Shaping a minibinder against Mu-like prophage protein gp16

The target is the Mu-like prophage protein gp16 from Moraxellaceae, and the sequence used here may be one domain of it. The binding site is mostly helical. It combines a stretch near the amino terminus with helices from the second half of the chain, and it mixes nonpolar side chains with many lysines and arginines.

Target sequence: MTQNQPKPYDKKKKLIQLIHVGKSELHLDDETYRDILAYTIGKNSTKEMSVAELNIVLTELKRKGFKTTTSTKPKTTTNSPQDRLIRHLWLTLNGLGAVNDRSETAMNNYATNQLGANLPNLNTREKSQLIESLKQWLARIRQAQQ

The binder has 63 residues, with two helices joined by an acidic loop.

Starting binder sequence: SSFFDSLSDDEQDRFYYYNADLISEFIDEIESDDDDDDDEDFRILLDFMDAMAILFEEALASQ

Predicted structure:
């Protein structure tokens, strides 16, 4: 029986992404970031680090104030990061002529047609599916306008 | 497998530099949800970042 365990590559990619977010959230310039890599691991780049080494770097960023598990920026369901991205995709499609009605009502009608509920009633997974639908629509429009 | 992965290291760094606040908010939101499916959460994060990267490059091209 073949196991479908997460590959070490997938875990490494996740850790590298978290470290890049931590660098940006802590507002580290490149020199300070490289110094952190050097004094924690002795390397100049995360690309050659093992999962163990990446965890050490992430722990150091957490010690410097990078928050990965907390709390508590309350978000309204209508202004979450996914909601803002969906609106941006919608307005981009409007600017390219694919969407004639840029209103929130028209966007919610599209969400209901695709996912069965208005944007405020979609969960995180459903919003991700809507984002993919809008992304694929944008790709088709960009191809057609070449 | 995604648009984000096709970007150069410099392009990815620029993307993170300009979009870190929104990405961080989403990571916080995913981690604060009481959802135990770590593989699904990671996939959702990757899809979110991919769409952001597409919009980021679209905005640069329109300048």
């Amino acid at each position: 029986m073949t196991q479908n365990q997460p590959k070490p590559y997938d875990k490494k990619k996740k850790l590298i992404q978290l470290i890049h977010v931590g660098k940006s959230e802590l507002h580290l310039d490149d020199e300070t970031y490289r110094d952190i890599l050097a004094y924690t691991i002795g390397k100049n780049s995360t690309k050659e680090m093992s999962v163990a080494e990446l965890n050490i770097v992430l722990t150091e960023l957490k010690r410097k104030g990078f928050k990965t598990t907390t709390s508590t920026k309350p978000k309204t369901t209508t202004n979450s990061p996914q909601d803002r991205l969906i609106r941006h995709l919608w307005l981009t499609l409007n600017g390219l002529g694919a969407v004639n009605d840029r209103s929130e009502t028209a966007m919610n009608n599209y969400a209901t047609n695709q996912l069965g509920a208005n944007l405020p009633n979609l969960n995180t997974r459903e919003k991700s599916q809507l984002i993919e639908s809008l992304k694929q629509w944008l790709a088709r429009i960009r191809q057609a306008q070449q | 497998s995604s648009f984000f992965d096709s970007l150069s290291d410099d392009e990815q760094d620029r993307f993170y530099y300009y979009n870190a606040d929104l990405i961080s908010e989403f990571i916080d939101e995913i981690e604060s949800d009481d959802d135990d499916d770590d593989d699904e959460d990671f996939r959702i994060l990757l899809d979110f970042m991919d769409a952001m990267a597409i919009l980021f490059e679209e905005a640069l091209a329109s300048q």

Nothing here is measured in a laboratory: every structure and outcome is a computed prediction. Each design is made from, and compared with, the best one so far, called the reference. The starting binder holds that role first, and all changes are to the binder.

What happens when Phe26Thr in the first helix is paired with Phe48Val in the second?

Result: The design ranks far lower and is dropped. In the reference, both rings lie against target Pro81 and Gln82, with Phe26 also reaching Thr124 and Phe48 reaching Leu85. With the smaller side chains, the binder cannot be placed reliably. The rings probably fill a shared patch that threonine and valine cannot cover, though neither change is tested alone.

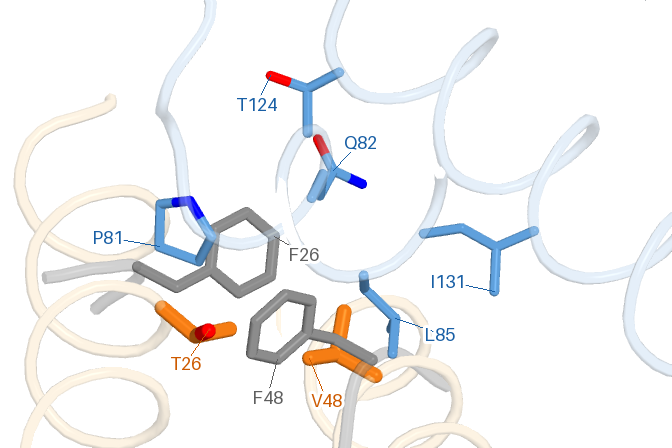
Phe26Thr and Phe48Val are shown near target Pro81, Gln82, Leu85 and Thr124, with old side chains gray, new ones orange and target residues blue. Throughout, dashed lines are the polar contacts of just the one model drawn; the description keeps to bonds found in a majority of the models.

How does the binder fare with Ser32Ala in the first helix and Phe42Glu in the second?

Result: The pair is predicted to be harmless, and the reference stays. Ser32 has no consistent partner, and alanine only grazes target Ser71 and Lys73. Position 42 trades target Lys13 and Lys14 for Tyr9, while binder Leu46 picks up Lys13. The new contacts may make up for the lost ones.

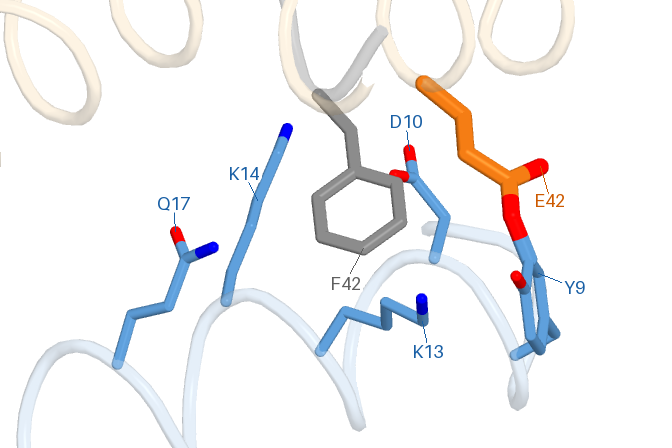
Phe42Glu is shown with target Tyr9, Lys13 and Lys14.

What comes of Asp33Leu in the loop together with Ile44Thr in the second helix?

Result: The ranking is about level, so neither is kept. Ile44 rests against target Thr124, Arg125 and Ser128, which the smaller threonine only brushes. Meanwhile Leu33 settles on Thr124 more fully than aspartate did, and binder Asp35 and Asp41 gain salt bridges to Arg125. The loop and nearby acids plausibly compensate for the looser helix.

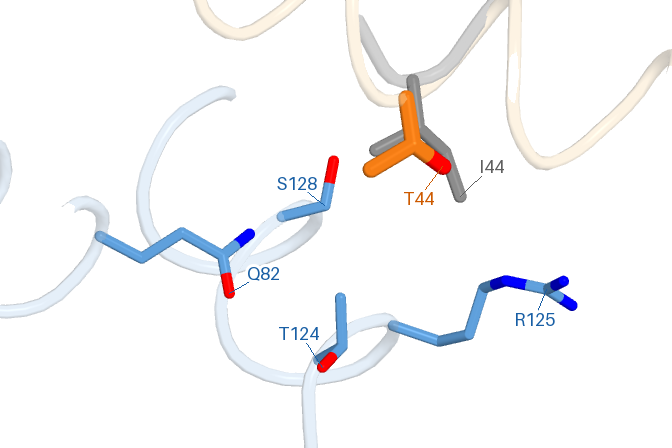
Ile44Thr is shown with target Thr124, Arg125 and Ser128, the old binder laid onto the new pose.

What do two tryptophans, Phe26Trp in the first helix and Leu55Trp in the second, do?

Result: They are predicted to be very harmful and are discarded. Phe26 sits against target Pro81, Gln82 and Thr124, and Leu55 nestles among target His88, Leu89 and Thr92. The new design has no dependable placement. Tryptophan is also hydrophobic, so excess bulk at one or both positions is the likelier problem.

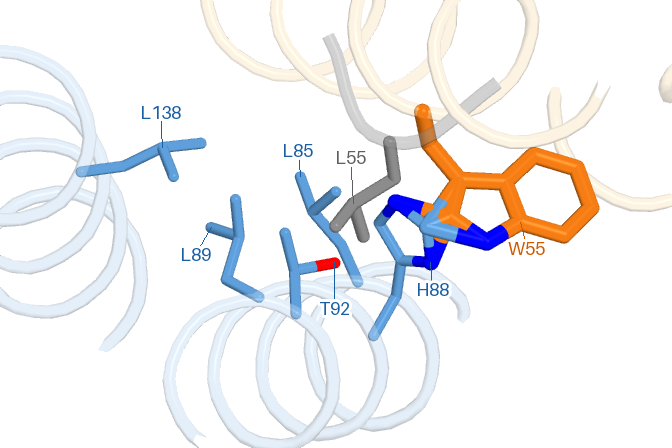
Leu55Trp is shown with target His88, Leu89 and Thr92.

Where do Glu40Asn and Ala51Ser, both in the second helix, leave the design?

Result: It ranks far below the reference, which stands. Glu40 forms a salt bridge with target Arg125, and Ala51 touches target Leu85. After the changes, no convincing complex emerges. Asparagine removes a charge and serine brings a hydroxyl to a nonpolar contact, so either could be responsible.

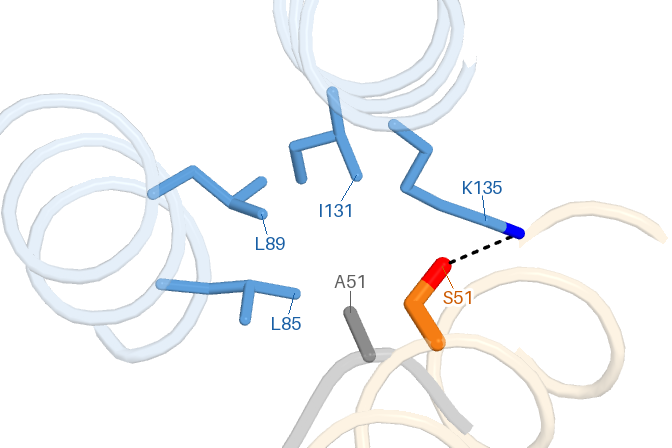
Ala51Ser is shown with target Leu85, Leu89, Ile131 and Lys135.

What is the effect of Ser24His alone, in the first helix?

Result: The rank hardly moves, and serine stays. Binder Ser24 skims target Val21 and Glu25, and histidine skims only Val21. Binder Glu40 and Glu58 nestle closer to their target arginines without evident benefit. Position 24 appears to lie at the rim, where neither side chain contributes much.

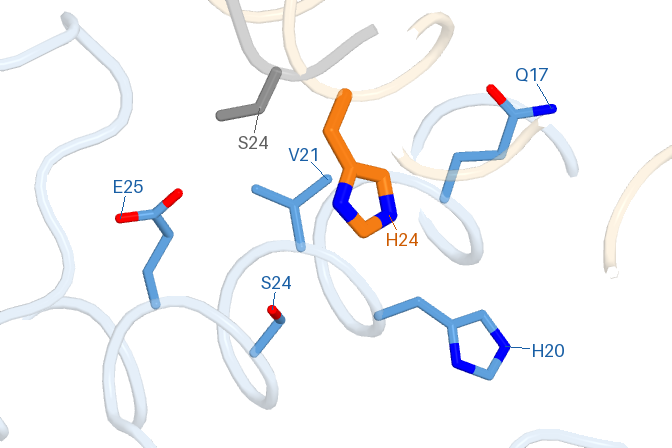
Binder Ser24His is shown with target His20, Val21 and Glu25.

How do Asp9Leu and Asp13Lys, early in the first helix, turn out?

Result: This design ranks far lower and is set aside. Neither aspartate has a steady target contact, yet the altered binder cannot be positioned with confidence. The contacts do not explain this. An effect on the binder's own fold, or on its overall attraction to a basic site, is possible.

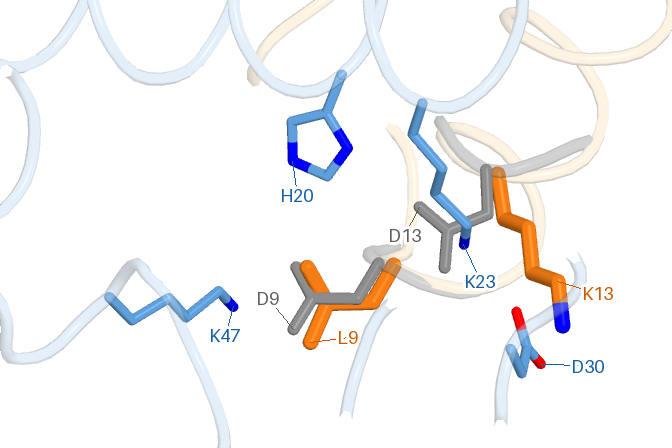
Asp9Leu and Asp13Lys are laid onto the earlier pose, with target His20, Lys23, Asp30 and Lys47.

What follows from Asp47Asn, in the second helix?

Result: The design ranks higher and becomes the reference. Asp47 holds a negative charge close to target Glu132. Asparagine is similar in size but neutral, and it makes hydrogen bonds to target Ser128, including its backbone. This change earns the credit alone, probably by replacing repulsion with a polar match. Even a largely basic site has spots that do not suit an acid.

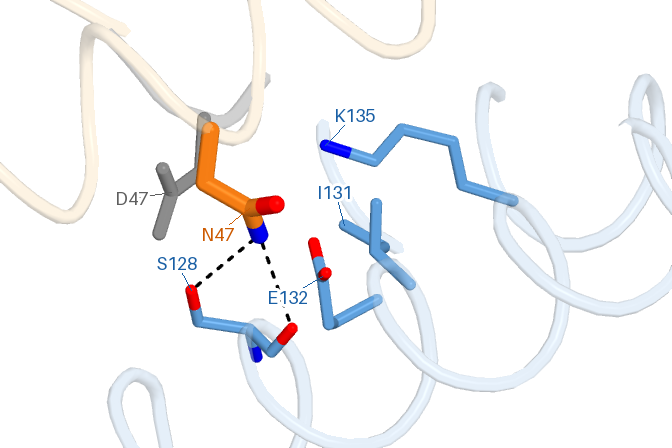
Asp47Asn is shown with target Ser128 and Glu132.

What happens with two arginines in the first helix, Tyr16Arg and Glu29Arg?

Result: The pair is predicted to be very harmful and is not kept. Tyr16 covers target His20 and Val21, while Glu29 lies against target Lys75. With the arginines, the binder's placement becomes uncertain. Losing the aromatic surface, putting a positive charge beside a lysine, or both could account for it.

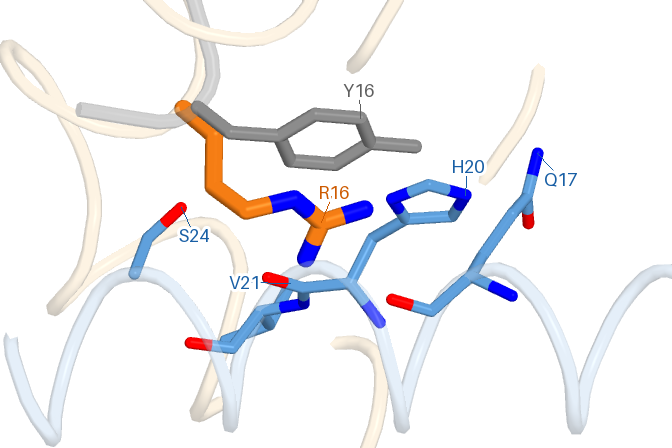
Tyr16Arg is laid onto the earlier pose, with target Gln17, His20 and Val21.

How does Glu29Gln in the first helix combine with Leu46Phe in the second?

Result: Together they are predicted to be helpful, and both enter the reference. Position 29 leaves target Lys75 and forms a hydrogen bond with Thr124. Leu46 only grazes target Gln17, whereas phenylalanine lies against Lys13, whose long hydrocarbon stem can support a ring. Binder Asn47 loses its backbone bond to target Ser128, a cost that one or both gains apparently outweigh.

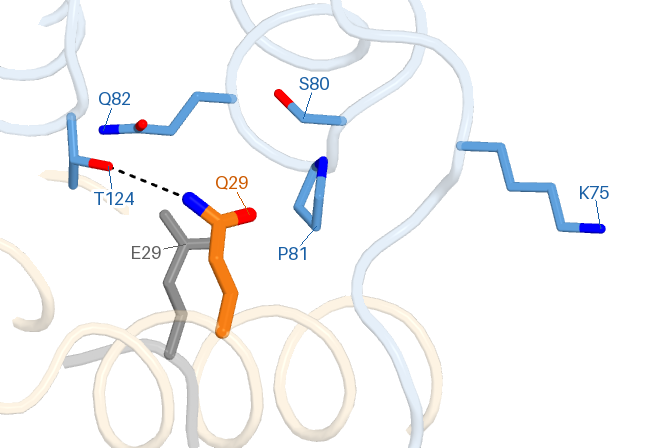
Glu29Gln is shown with target Lys75, Gln82 and Thr124.

What if Leu22Phe accompanies the reversal Gln29Glu, both in the first helix?

Result: The design ranks about the same, leaving the reference in place. Phe22 keeps leucine's contact with target Pro81 and adds Arg84, while Glu29 loses the hydrogen bond to target Thr124. The binder shifts, its Ile54 moving from target Ala139 and Arg142 to Lys135. Either the hydrogen bond matters little or the new ring offsets its loss.

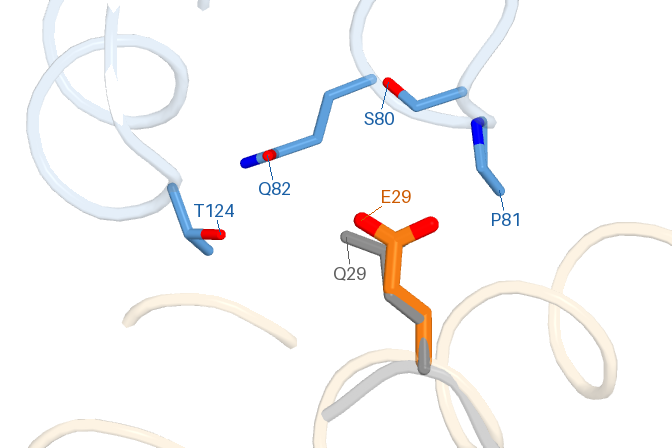
Gln29Glu is shown with target Ser80, Pro81, Gln82 and Thr124.

Where does a design with Ile23Glu in the first helix and Glu57Ser in the second land?

Result: It ranks far lower, and both changes are dropped. No trustworthy complex is predicted. Serine cannot keep Glu57's salt bridge to target Arg142. Ile23 has no steady partner in this reference, but it touches target Val21 in the starting design, so a charge there may also be unwelcome.

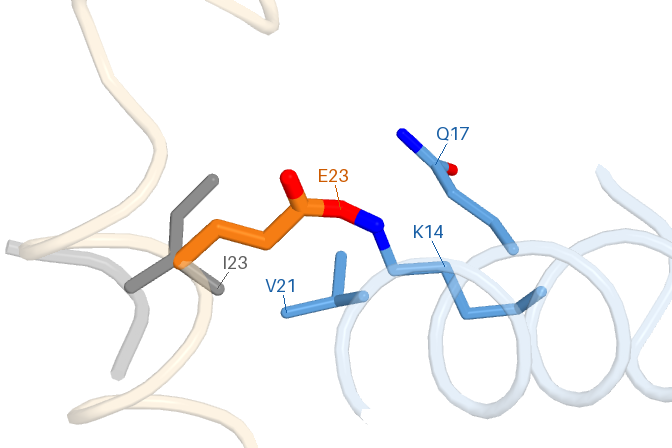
Ile23Glu is shown with target Lys14, Gln17 and Val21.

What do Phe48Val and Asp50Glu do to the second helix?

Result: They are predicted to be very harmful, so the reference holds. Phe48 lies on target Pro81, Gln82 and Leu85, and Asp50 pairs with target Lys135. The altered binder finds no clear placement. Glutamate preserves the charge, and both designs containing Phe48Val fall sharply, which points to the lost ring without proving it.

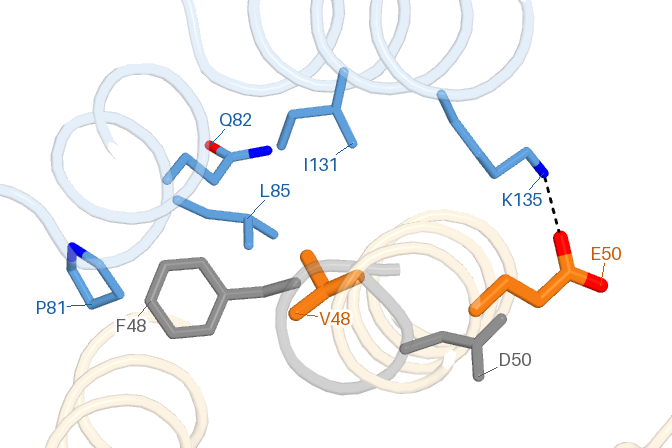
Phe48Val and Asp50Glu are shown with target Pro81, Gln82, Leu85 and Lys135.

How do Phe42Leu and Glu58Asp, toward opposite ends of the second helix, fare?

Result: The design ranks lower and is not adopted. Position 42 moves from target Asp10 and Lys11 to Tyr9 and Asp10. Asp58 keeps the salt bridge to target Arg142 but loses glutamate's contact with Leu96, and binder Ile54 slips off Ala139 and Arg142. Shorter reach at position 58 may matter, although the changes cannot be separated.

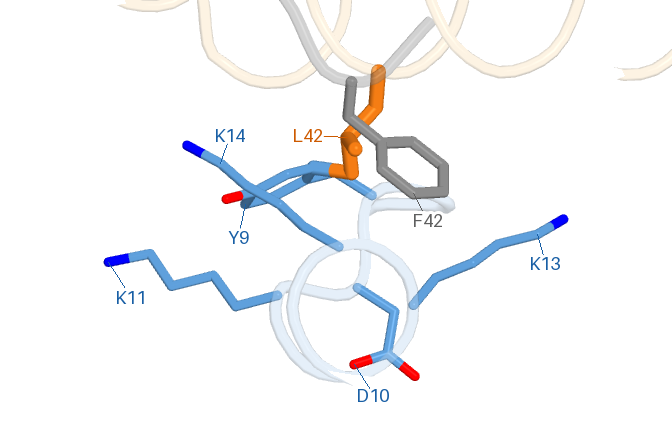
Phe42Leu is shown with target Tyr9, Asp10 and Lys11.

What comes of Ala20Leu in the first helix with Phe42Trp in the second?

Result: The combination ranks far lower and is discarded. Ala20 only brushes target Ser24, whereas leucine presses on Val21. Trp42 keeps target Asp10 but loses Lys11. The binder shifts, loosening its Phe3 and Asp50 from target Lys135 and its Ile54 from Ala139. Added bulk at either position may disturb the fit farther away.

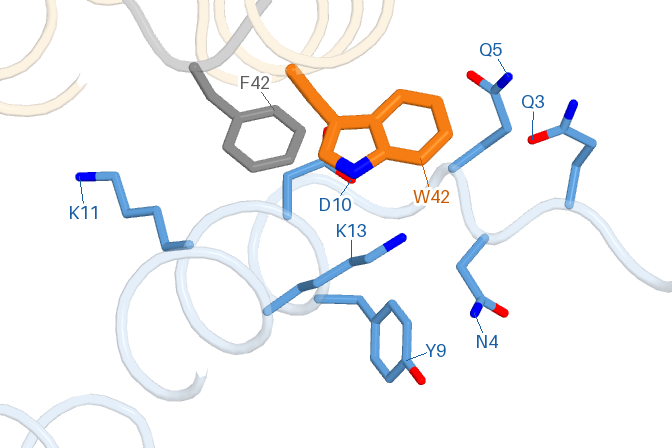
Phe42Trp is shown with target Tyr9, Asp10, Lys11 and Lys13.

What happens when Gln29Glu is paired with Met49Ser in the second helix?

Result: The pair is predicted to be very harmful, and neither is kept. In the reference, Gln29 bonds to target Thr124 and Met49 leans on target Gln17. The new complex is too uncertain to read. Since Gln29Glu is tolerated alongside Leu22Phe, suspicion falls more on losing methionine's long nonpolar side chain.

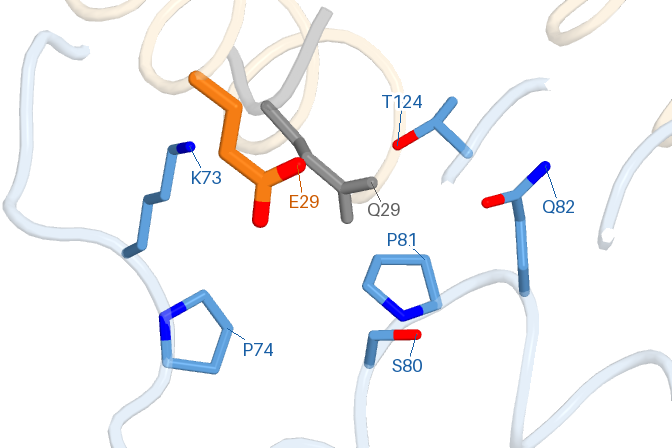
Gln29Glu is laid onto the earlier pose, with target Pro81, Gln82 and Thr124.

How does the design respond to Glu40Lys and Leu55Gly, both in the second helix?

Result: It ranks far lower, and the reference is unchanged. Lys40 turns a salt bridge with target Arg125 into a meeting of like charges. Glycine retains only a trace of leucine's contact with target His88 and Leu89, loses Thr92, and may weaken the helix. The binder also shifts. Repulsion and the emptied space could both contribute.

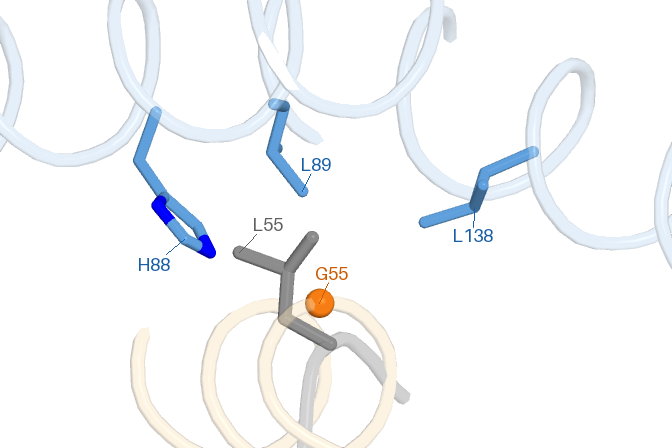
Leu55Gly is shown with target His88, Leu89 and Leu138, the old binder laid onto the new pose.

What do Asp36Leu in the loop and Ile54Leu in the second helix bring?

Result: The design ranks higher and becomes the reference. Asp36 has no regular partner, but leucine lies along target Arg125, which also gains a backbone hydrogen bond from binder Asp35 and contact with binder Ile44. Leu54 keeps isoleucine's contacts with target Leu138, Ala139 and Arg142 and adds Lys135. Both leucines seem to use the hydrocarbon stems of basic residues, though their shares of the gain are unknown.

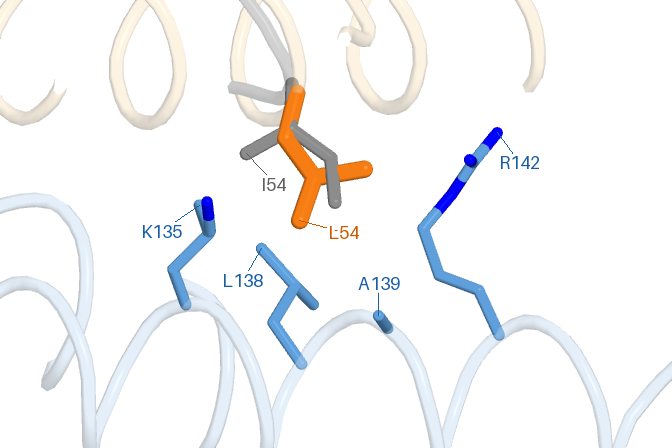
Ile54Leu is shown with target Lys135, Leu138, Ala139 and Arg142.

This design is the best overall. It carries Glu29Gln, Asp36Leu, Leu46Phe, Asp47Asn and Ile54Leu, ranks far higher than the start, and has a confidently predicted interface.

Final binder sequence: SSFFDSLSDDEQDRFYYYNADLISEFIDQIESDDDLDDDEDFRILFNFMDAMALLFEEALASQ

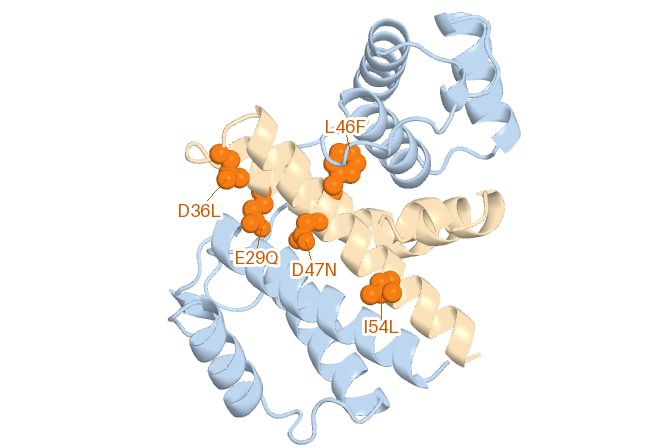
The whole final complex is shown with the target pale blue, the binder pale orange and the side chains that differ from the start as orange spheres.

For this target, the predictions favor a nonpolar center of well-matched size: binder Phe26 and Phe48 over target Pro81 and Gln82, Met52 on target Leu85, and Leu55 among target His88, Leu89 and Thr92. Binder Tyr16 covers a separate patch at target His20 and Val21. Farther out, they favor hydrophobic side chains along basic residues, with binder Leu36, Phe46 and Leu54 against target Arg125, Lys13 and Lys135, respectively.

They also favor acids facing the target's positive charges, as in binder Glu40 with Arg125, Asp50 with Lys135, and Glu57 and Glu58 with Arg142. Binder position 47, beside target Ser128 and Glu132, is better served by a neutral amide, the only gain traced to a single change.

The cautions come from paired changes and are less certain individually. The predictions disfavor shrinking the central phenylalanines, Met49 or Leu55, crowding positions 26 and 55 with tryptophan, and making positions 23 or 51 polar. They also argue against placing like charges together, and against assuming that a residue with no target contact is free to change.